User: Which surface does this 82-residue minibinder cover? Its target is a Fur family ferric uptake transcriptional regulator from an unclassified Nitrosomonas.

Target: MLNQLHITAEDMIQQNGGRATAGRIGILAILLAEQQAMTHREIEQRLPEAVQLDRVTLYRALEWLAGKNLIHKVTSDDRVWRYHANRGVHNTHQHAHFKCMCCAQVICLDALTIERNWHLPTGYRFQEIELTVKGLCADCG

Starting binder: SRRFRFESEEDRRLFMDLLRRVMEKLGEEAEEMDEEELLFQLMIFVVGGAFSEEEERRFMEMMERIDPELAREIREMMRGYQ

Folding the sequences together gives this model.
């Protein structure tokens, strides 16, 4: 076996009742390998030639994975969609990310937690909370 | 779709034709989808380049008129390939 992440990705997909297509496995493995949240183009460029997908198939695979909470879309003020793998099934309602204001790199801050010592007004229902830390990455700093 | 108020019958026919073609491509999978799911698939096919440049242009021009927020989302999806 040459890549433990492909095995992990296949297991995660199958545990969620899905068919573990080569595209789904390849995409999830790439996202599990990277700390950076990745765009469609970046994912496409990383896929091996044997797993190259047309754009429709790539979009559908990403949306399927997101619908199973195996990955999530990272929102950013540059309005470019990025994706990151959900490592471990812990807190899918809280997303913390760092954005480099120089090179636009986005990484997930998995260790950062948002304290839940606040309350919404009466009648408001919580769904999710997002935090974005802005600054310069190590290469740009 | 009940979600949209088309400005013309020509717009409605374009929308329904593109949607029909997506449903044909999806086959039995489409039969298990509700209206919102099918709309999302249509958006994916548009951004994925499944239609001619002219059909894409007409679709986007129509969407800018009837649902500008959704048109913006489609264009944001397209940016992922910049």
């Amino acid at each position: 076996m040459l890549n433990q992440l492909h095995i992990t990705a296949e297991d995660m997909i199958q545990q969620n009742g899905g068919r573990a297509t080569a595209g789904r496995i390849g995409i999830l493995a790439i996202l599990l390998a990277e700390q950076q949240a990745m765009t469609h183009r970046e994912i496409e460029q990383r896929l091996p030639e044997a797993v190259q997908l047309d754009r429709v198939t790539l979009y559908r695979a990403l949306e399927w994975l997101a619908g199973k909470n195996l990955i999530h879309k990272v929102t950013s003020d540059d309005r470019v969609w990025r994706y990151h793998a959900n490592r471990g099934v812990h807190n899918t309602h809280q997303h913390a990310h760092f954005k480099c204001m120089c090179c636009a790199q986005v990484i997930c801050l998995d260790a950062l937690t948002i304290e839940r010592n606040w309350h919404l007004p009466t009648g408001y229902r919580f769904q999710e909370i997002e935090l974005t830390v802005k600054g310069l990455c190590a290469d740009c700093g | 779709s009940r979600r949209f108020r088309f400005e013309s019958e020509e717009d409605r026919r374009l929308f329904m034709d593109l949607l029909r073609r997506v449903m044909e491509k999806l086959g039995e999978e489409a039969e298990e989808m509700d209206e919102e799911e099918l709309l999302f698939q249509l958006m994916i096919f548009v951004v994925g380049g499944a239609f001619s440049e002219e059909e894409e242009r007409r679709f986007m021009e129509m969407m800018e008129r009837i649902d500008p927020e959704l048109a913006r989302e489609i264009r944001e999806m397209m940016r992922g390939y910049q």

Model: Its third helix lies against target R55, V56, Y59, R60 and E63, while its fifth reaches target H40, R41 and the loop carrying R79 and W81. All structures and binding effects here are computed, with no experimental test.

User: Binder V47, in the third helix, rests on target Y59 and hydrogen-bonds to R55 through its backbone. Might V47W be expected to bind more poorly?

Model: Yes, poorer binding is expected. No reliable pose emerges; the indole is probably too bulky for valine's place.

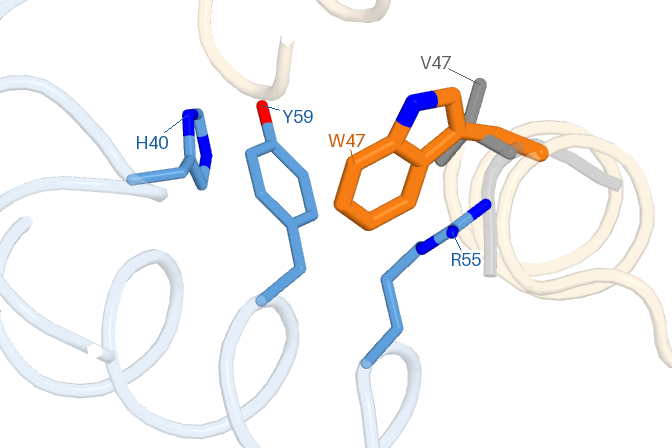
V47W near target H40, R55 and Y59, with the old side chain gray, the new one orange and target residues blue. Each close-up shows one of several predicted models, with close polar atoms joined by dashes; a bond that most other predictions lack is treated as absent in the text.

User: Next door, binder G48 grazes target R55, V56 and Y59. If we make G48R, do we lose predicted affinity?

Model: Yes, it falls sharply, and the binder's placement becomes uncertain. Arginine likely lacks room and brings positive charge toward target R55.

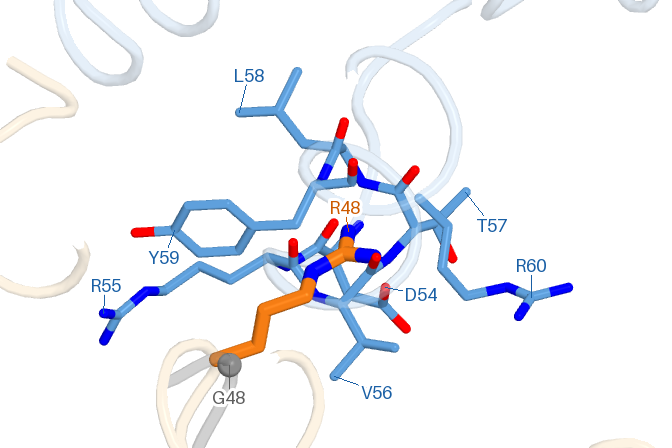
G48R laid onto the earlier pose, near target R55, V56 and Y59.

User: In the fifth helix, binder E76 forms a salt bridge with target R79, and binder Y81 lies against target H40, R41, E44, R55 and Y59. Is predicted binding preserved in G48R/E76Q/Y81E?

Model: No, it's greatly reduced, with no dependable pose. G48R is damaging alone, so the cost of removing the salt bridge or the ring is unknown.

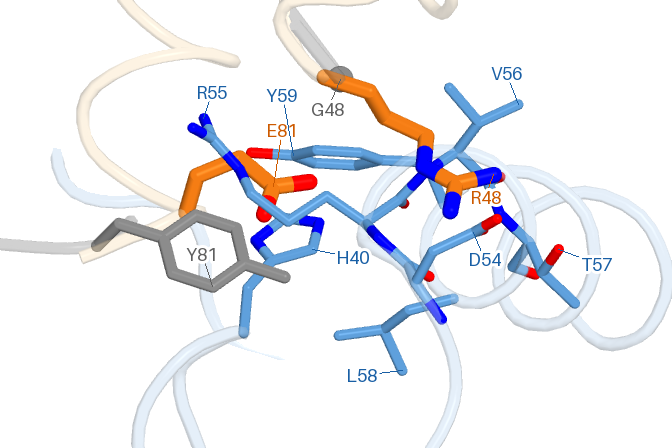
Y81E and G48R laid onto the earlier pose, near target H40, R55 and Y59.

User: G48S/M78I/Y81Q changes that glycine and tyrosine, plus fifth-helix M78, which brushes target Y59. Is it a poorer predicted binder than the starting design, our incumbent?

Model: Yes, much poorer, and its position is unresolved. Losing the ring's broad contact is a plausible cause, but no substitution is isolated.

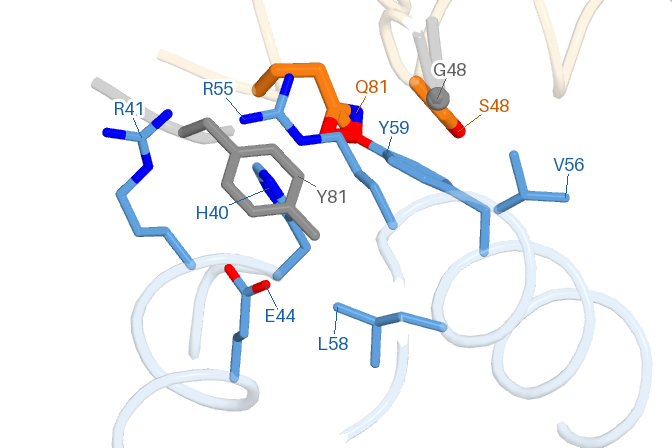
Y81Q and G48S near target H40, R55, V56 and Y59.

User: Binder R72, in the fifth helix, leans on the like-charged target R79. Might R72M be expected to bind more poorly?

Model: No; binding should be similar. Methionine hardly reaches target R79, so relieved repulsion may offset lost packing. The incumbent stays.

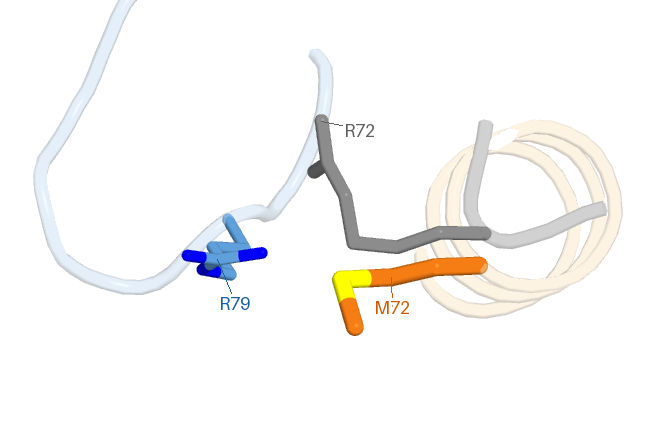
R72M near target R79.

User: Back to binder Y81, with its contacts around target H40, R55 and Y59. If we make Y81W, do we lose predicted affinity?

Model: No, we gain it, and this mutant becomes the incumbent. The tryptophan nestles against target H40, L58, Y59, L62 and W81, its backbone hydrogen-bonding to H40. Binder G80 gains a backbone hydrogen bond with target W81 and binder L26 meets target R60, while binder F40 leaves target E63 and binder I44 leaves target V56. The larger ring probably suits this hydrophobic patch, though the surrounding shifts may contribute.

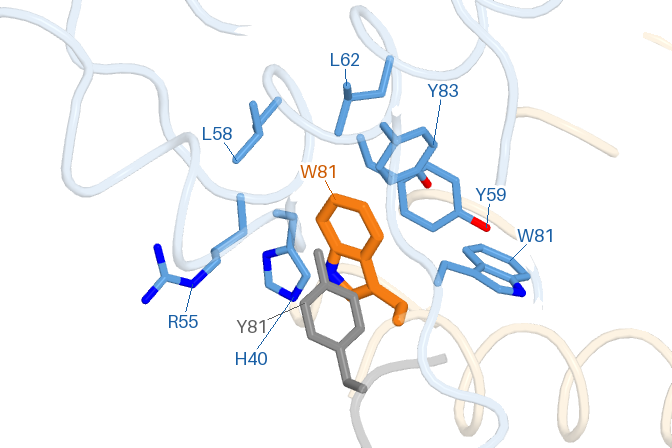
Y81W, with the old binder laid onto the new pose, near target H40, L58, Y59, L62 and W81.

User: Binder M77, in the fifth helix, sits against target W81. Is predicted binding preserved in M77D?

Model: No, it's heavily reduced, leaving no credible pose. A short, charged aspartate probably cannot replace methionine's greasy contact with the indole.

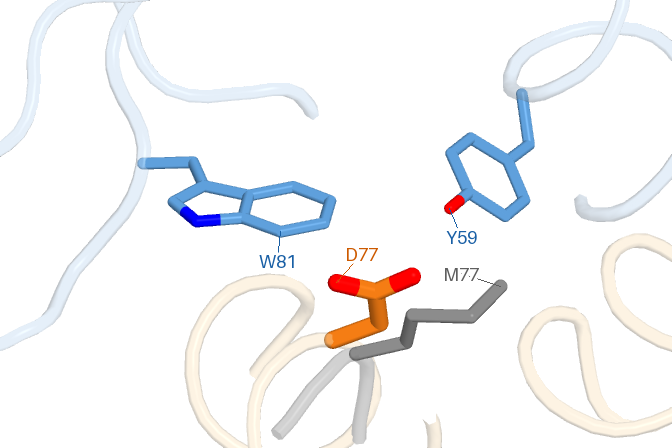
M77D near target Y59 and W81.

User: Binder E29, in the second helix, pairs with target R60; binder R79, in the fifth, presses against the target's own R79; and terminal Q82 touches target V80. Is E29Y/R79Y/Q82M a poorer predicted binder than the incumbent?

Model: Yes, far poorer, with no trustworthy placement. Removing the E29 salt bridge could matter, but so could either accompanying substitution.

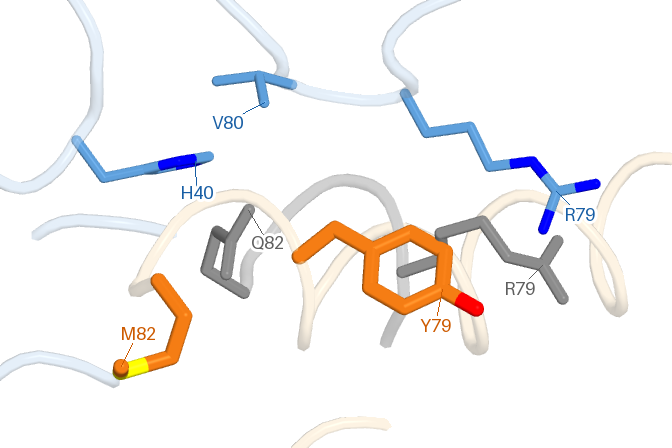
R79Y and Q82M near target H40, R79 and V80.

User: Binder G48 now skims target R55 and V56. Might G48A be expected to bind more poorly?

Model: No; it should bind better, making it the incumbent. Alanine packs against target R55, V56 and Y59. Its methyl likely fills a gap too small for arginine, and alanine also favors helices more than glycine does.

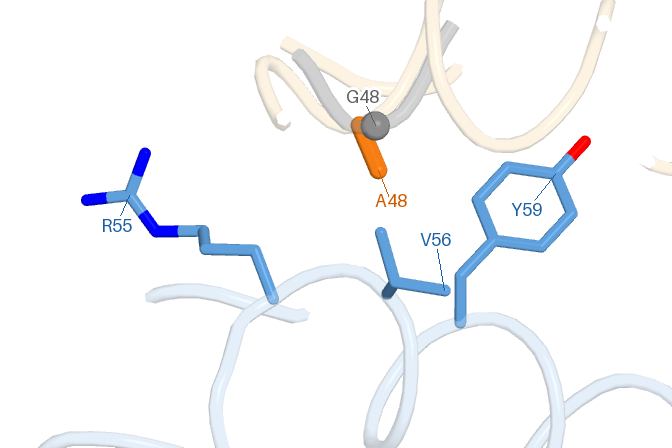
G48A near target R55, V56 and Y59.

User: Binder D34, in a loop, has no lasting target contact. Binder R79 still faces target R79, and binder W81 hydrogen-bonds to target H40 amid L58, Y59, L62 and W81. If we make D34S/R79E/W81Y, do we lose predicted affinity?

Model: No, we gain it, and all three carry forward. Binder E79 forms a salt bridge with target R79, while S34 still makes no steady contact. The restored tyrosine lies against target H40, Y59 and W81, keeps the backbone bond to H40, and hydrogen-bonds to target E63 and Y83. Binder F40 and I44 gain packing on target E63, and I44 on R60, though binder K25 loses a salt bridge to target D54. Turning repulsion into attraction is an appealing explanation, but no substitution earns the credit alone.

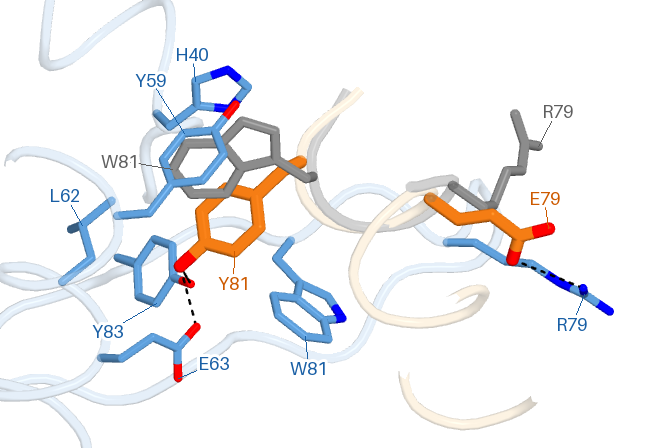
W81Y and R79E near target H40, Y59, E63, R79, W81 and Y83.

User: Binder E76 now only brushes target W81. Is predicted binding preserved in E76Q?

Model: Yes, essentially preserved, and the incumbent stays. Glutamine makes the same faint contact. The starting salt bridge from this position is already gone, so its charge probably matters little.

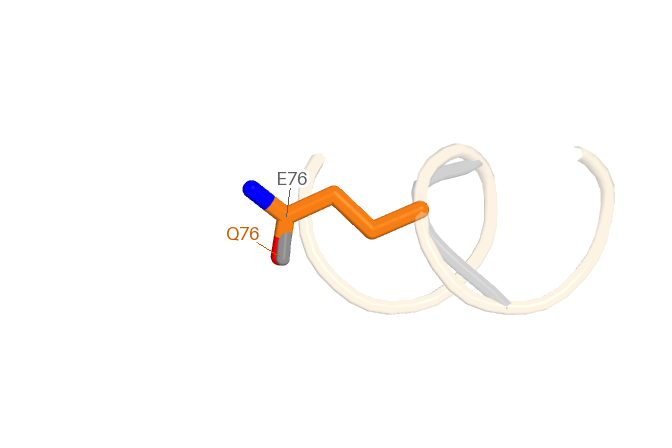
E76Q, with no target residue close enough to draw.

User: Binder A48 fits against target R55, V56 and Y59, binder M77 against target W81, and binder Q82 grazes target H40, R41 and V80. Is A48P/M77F/Q82I a poorer predicted binder than the incumbent?

Model: Yes, by a wide margin, and no convincing pose remains. Proline may distort the third helix, although the other two substitutions could also be responsible.

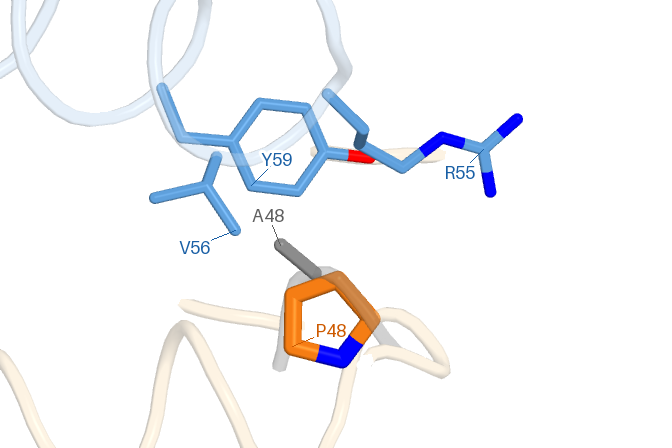
A48P laid onto the earlier pose, near target R55, V56 and Y59.

User: Take binder Q82 alone, with those same light contacts. Might Q82Y be expected to bind more poorly?

Model: Yes, much poorer binding is expected, with the placement in doubt. Glutamine's sparse contacts don't explain so large a loss.

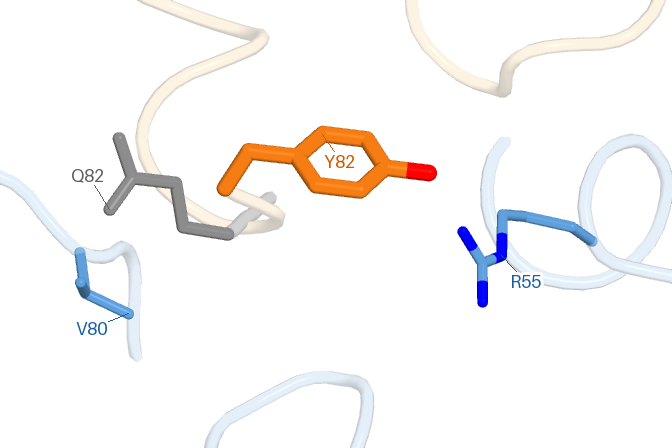
Q82Y laid onto the earlier pose, near target R55 and V80.

User: Binder M23, in the first helix, makes no consistent target contact. If we make M23K, do we lose predicted affinity?

Model: No, it is kept. Lysine likewise stays off the target, which probably explains the tolerance. Binder K25 regains its salt bridge to target D54 without clear benefit, and the incumbent remains.

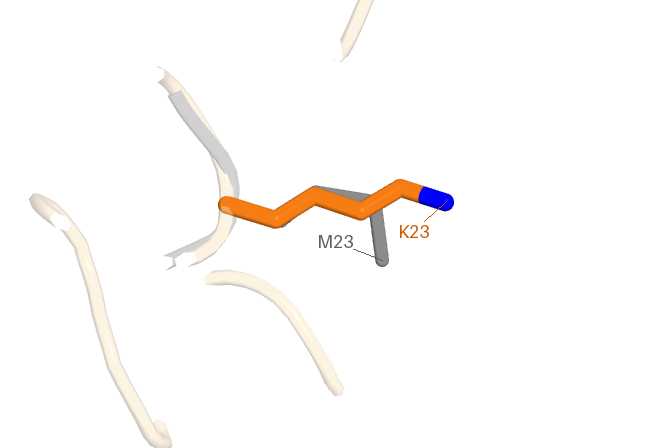
M23K, with no target residue near enough to show.

User: Binder Q41, in the third helix, hydrogen-bonds to target R60. Is predicted binding preserved in Q41R?

Model: No, it's sharply reduced, and the pose becomes unreliable. Glutamine can accept a hydrogen bond from target R60, whereas arginine cannot and would likely repel it.

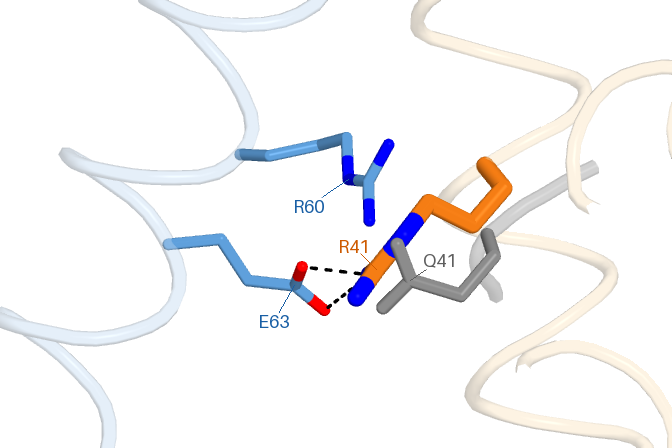
Q41R near target R60 and E63.

User: Return to binder A48, tucked against target R55, V56 and Y59. Is A48R a poorer predicted binder than the incumbent?

Model: Yes, far poorer, without a settled pose. As with G48R, a long, positive side chain seems unsuited to this tight spot.

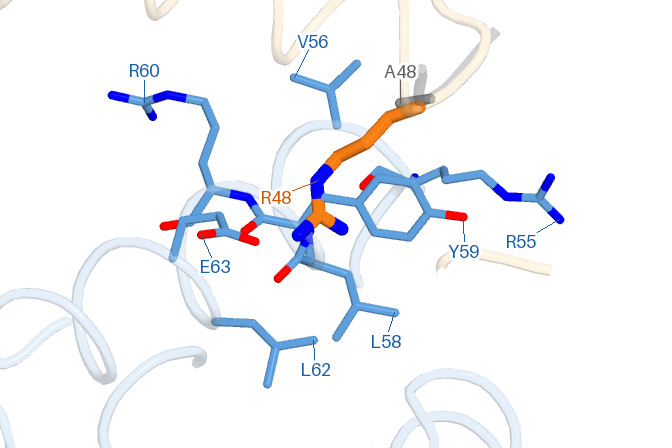
A48R laid onto the earlier pose, near target R55, V56, Y59 and R60.

User: Which design comes out best, and what does this target want?

Model: The best carries D34S/G48A/R79E, with tyrosine back at 81. It has a confidently modeled interface and is predicted to bind far better than the start.

Final binder: SRRFRFESEEDRRLFMDLLRRVMEKLGEEAEEMSEEELLFQLMIFVVAGAFSEEEERRFMEMMERIDPELAREIREMMEGYQ

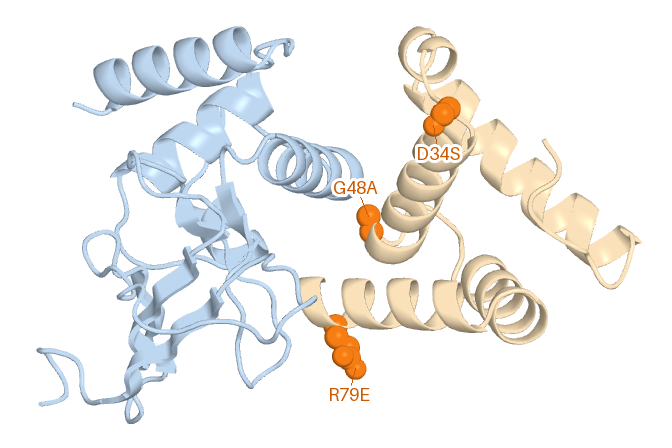
The final complex, with the target pale blue, the binder pale orange and side chains that differ from the start as orange spheres.

The predictions favor a close, nonpolar fit along the binder's third helix, with I44, F45, V47 and A48 covering the patch around target V56 and Y59. Position 48 does best with alanine, and 47 prefers valine to tryptophan.

They also favor acidic or neutral polar partners for the target's arginines: binder E29 and Q41 at target R60, and binder E79 at target R79, although the evidence for both glutamates comes from combined substitutions.

In the fifth helix, binder M77 supplies hydrophobic packing on target W81, and binder G80 bonds to that residue's backbone. Binder position 81 appears to need an aromatic ring beside target H40 and Y59: tryptophan improves on the start, while tyrosine serves in the best combination.

Binder positions 23, 72 and 76 tolerate the substitutions tried. The predictions argue against arginine at binder 41 or 48, tryptophan at 47, aspartate at 77 and tyrosine at 82.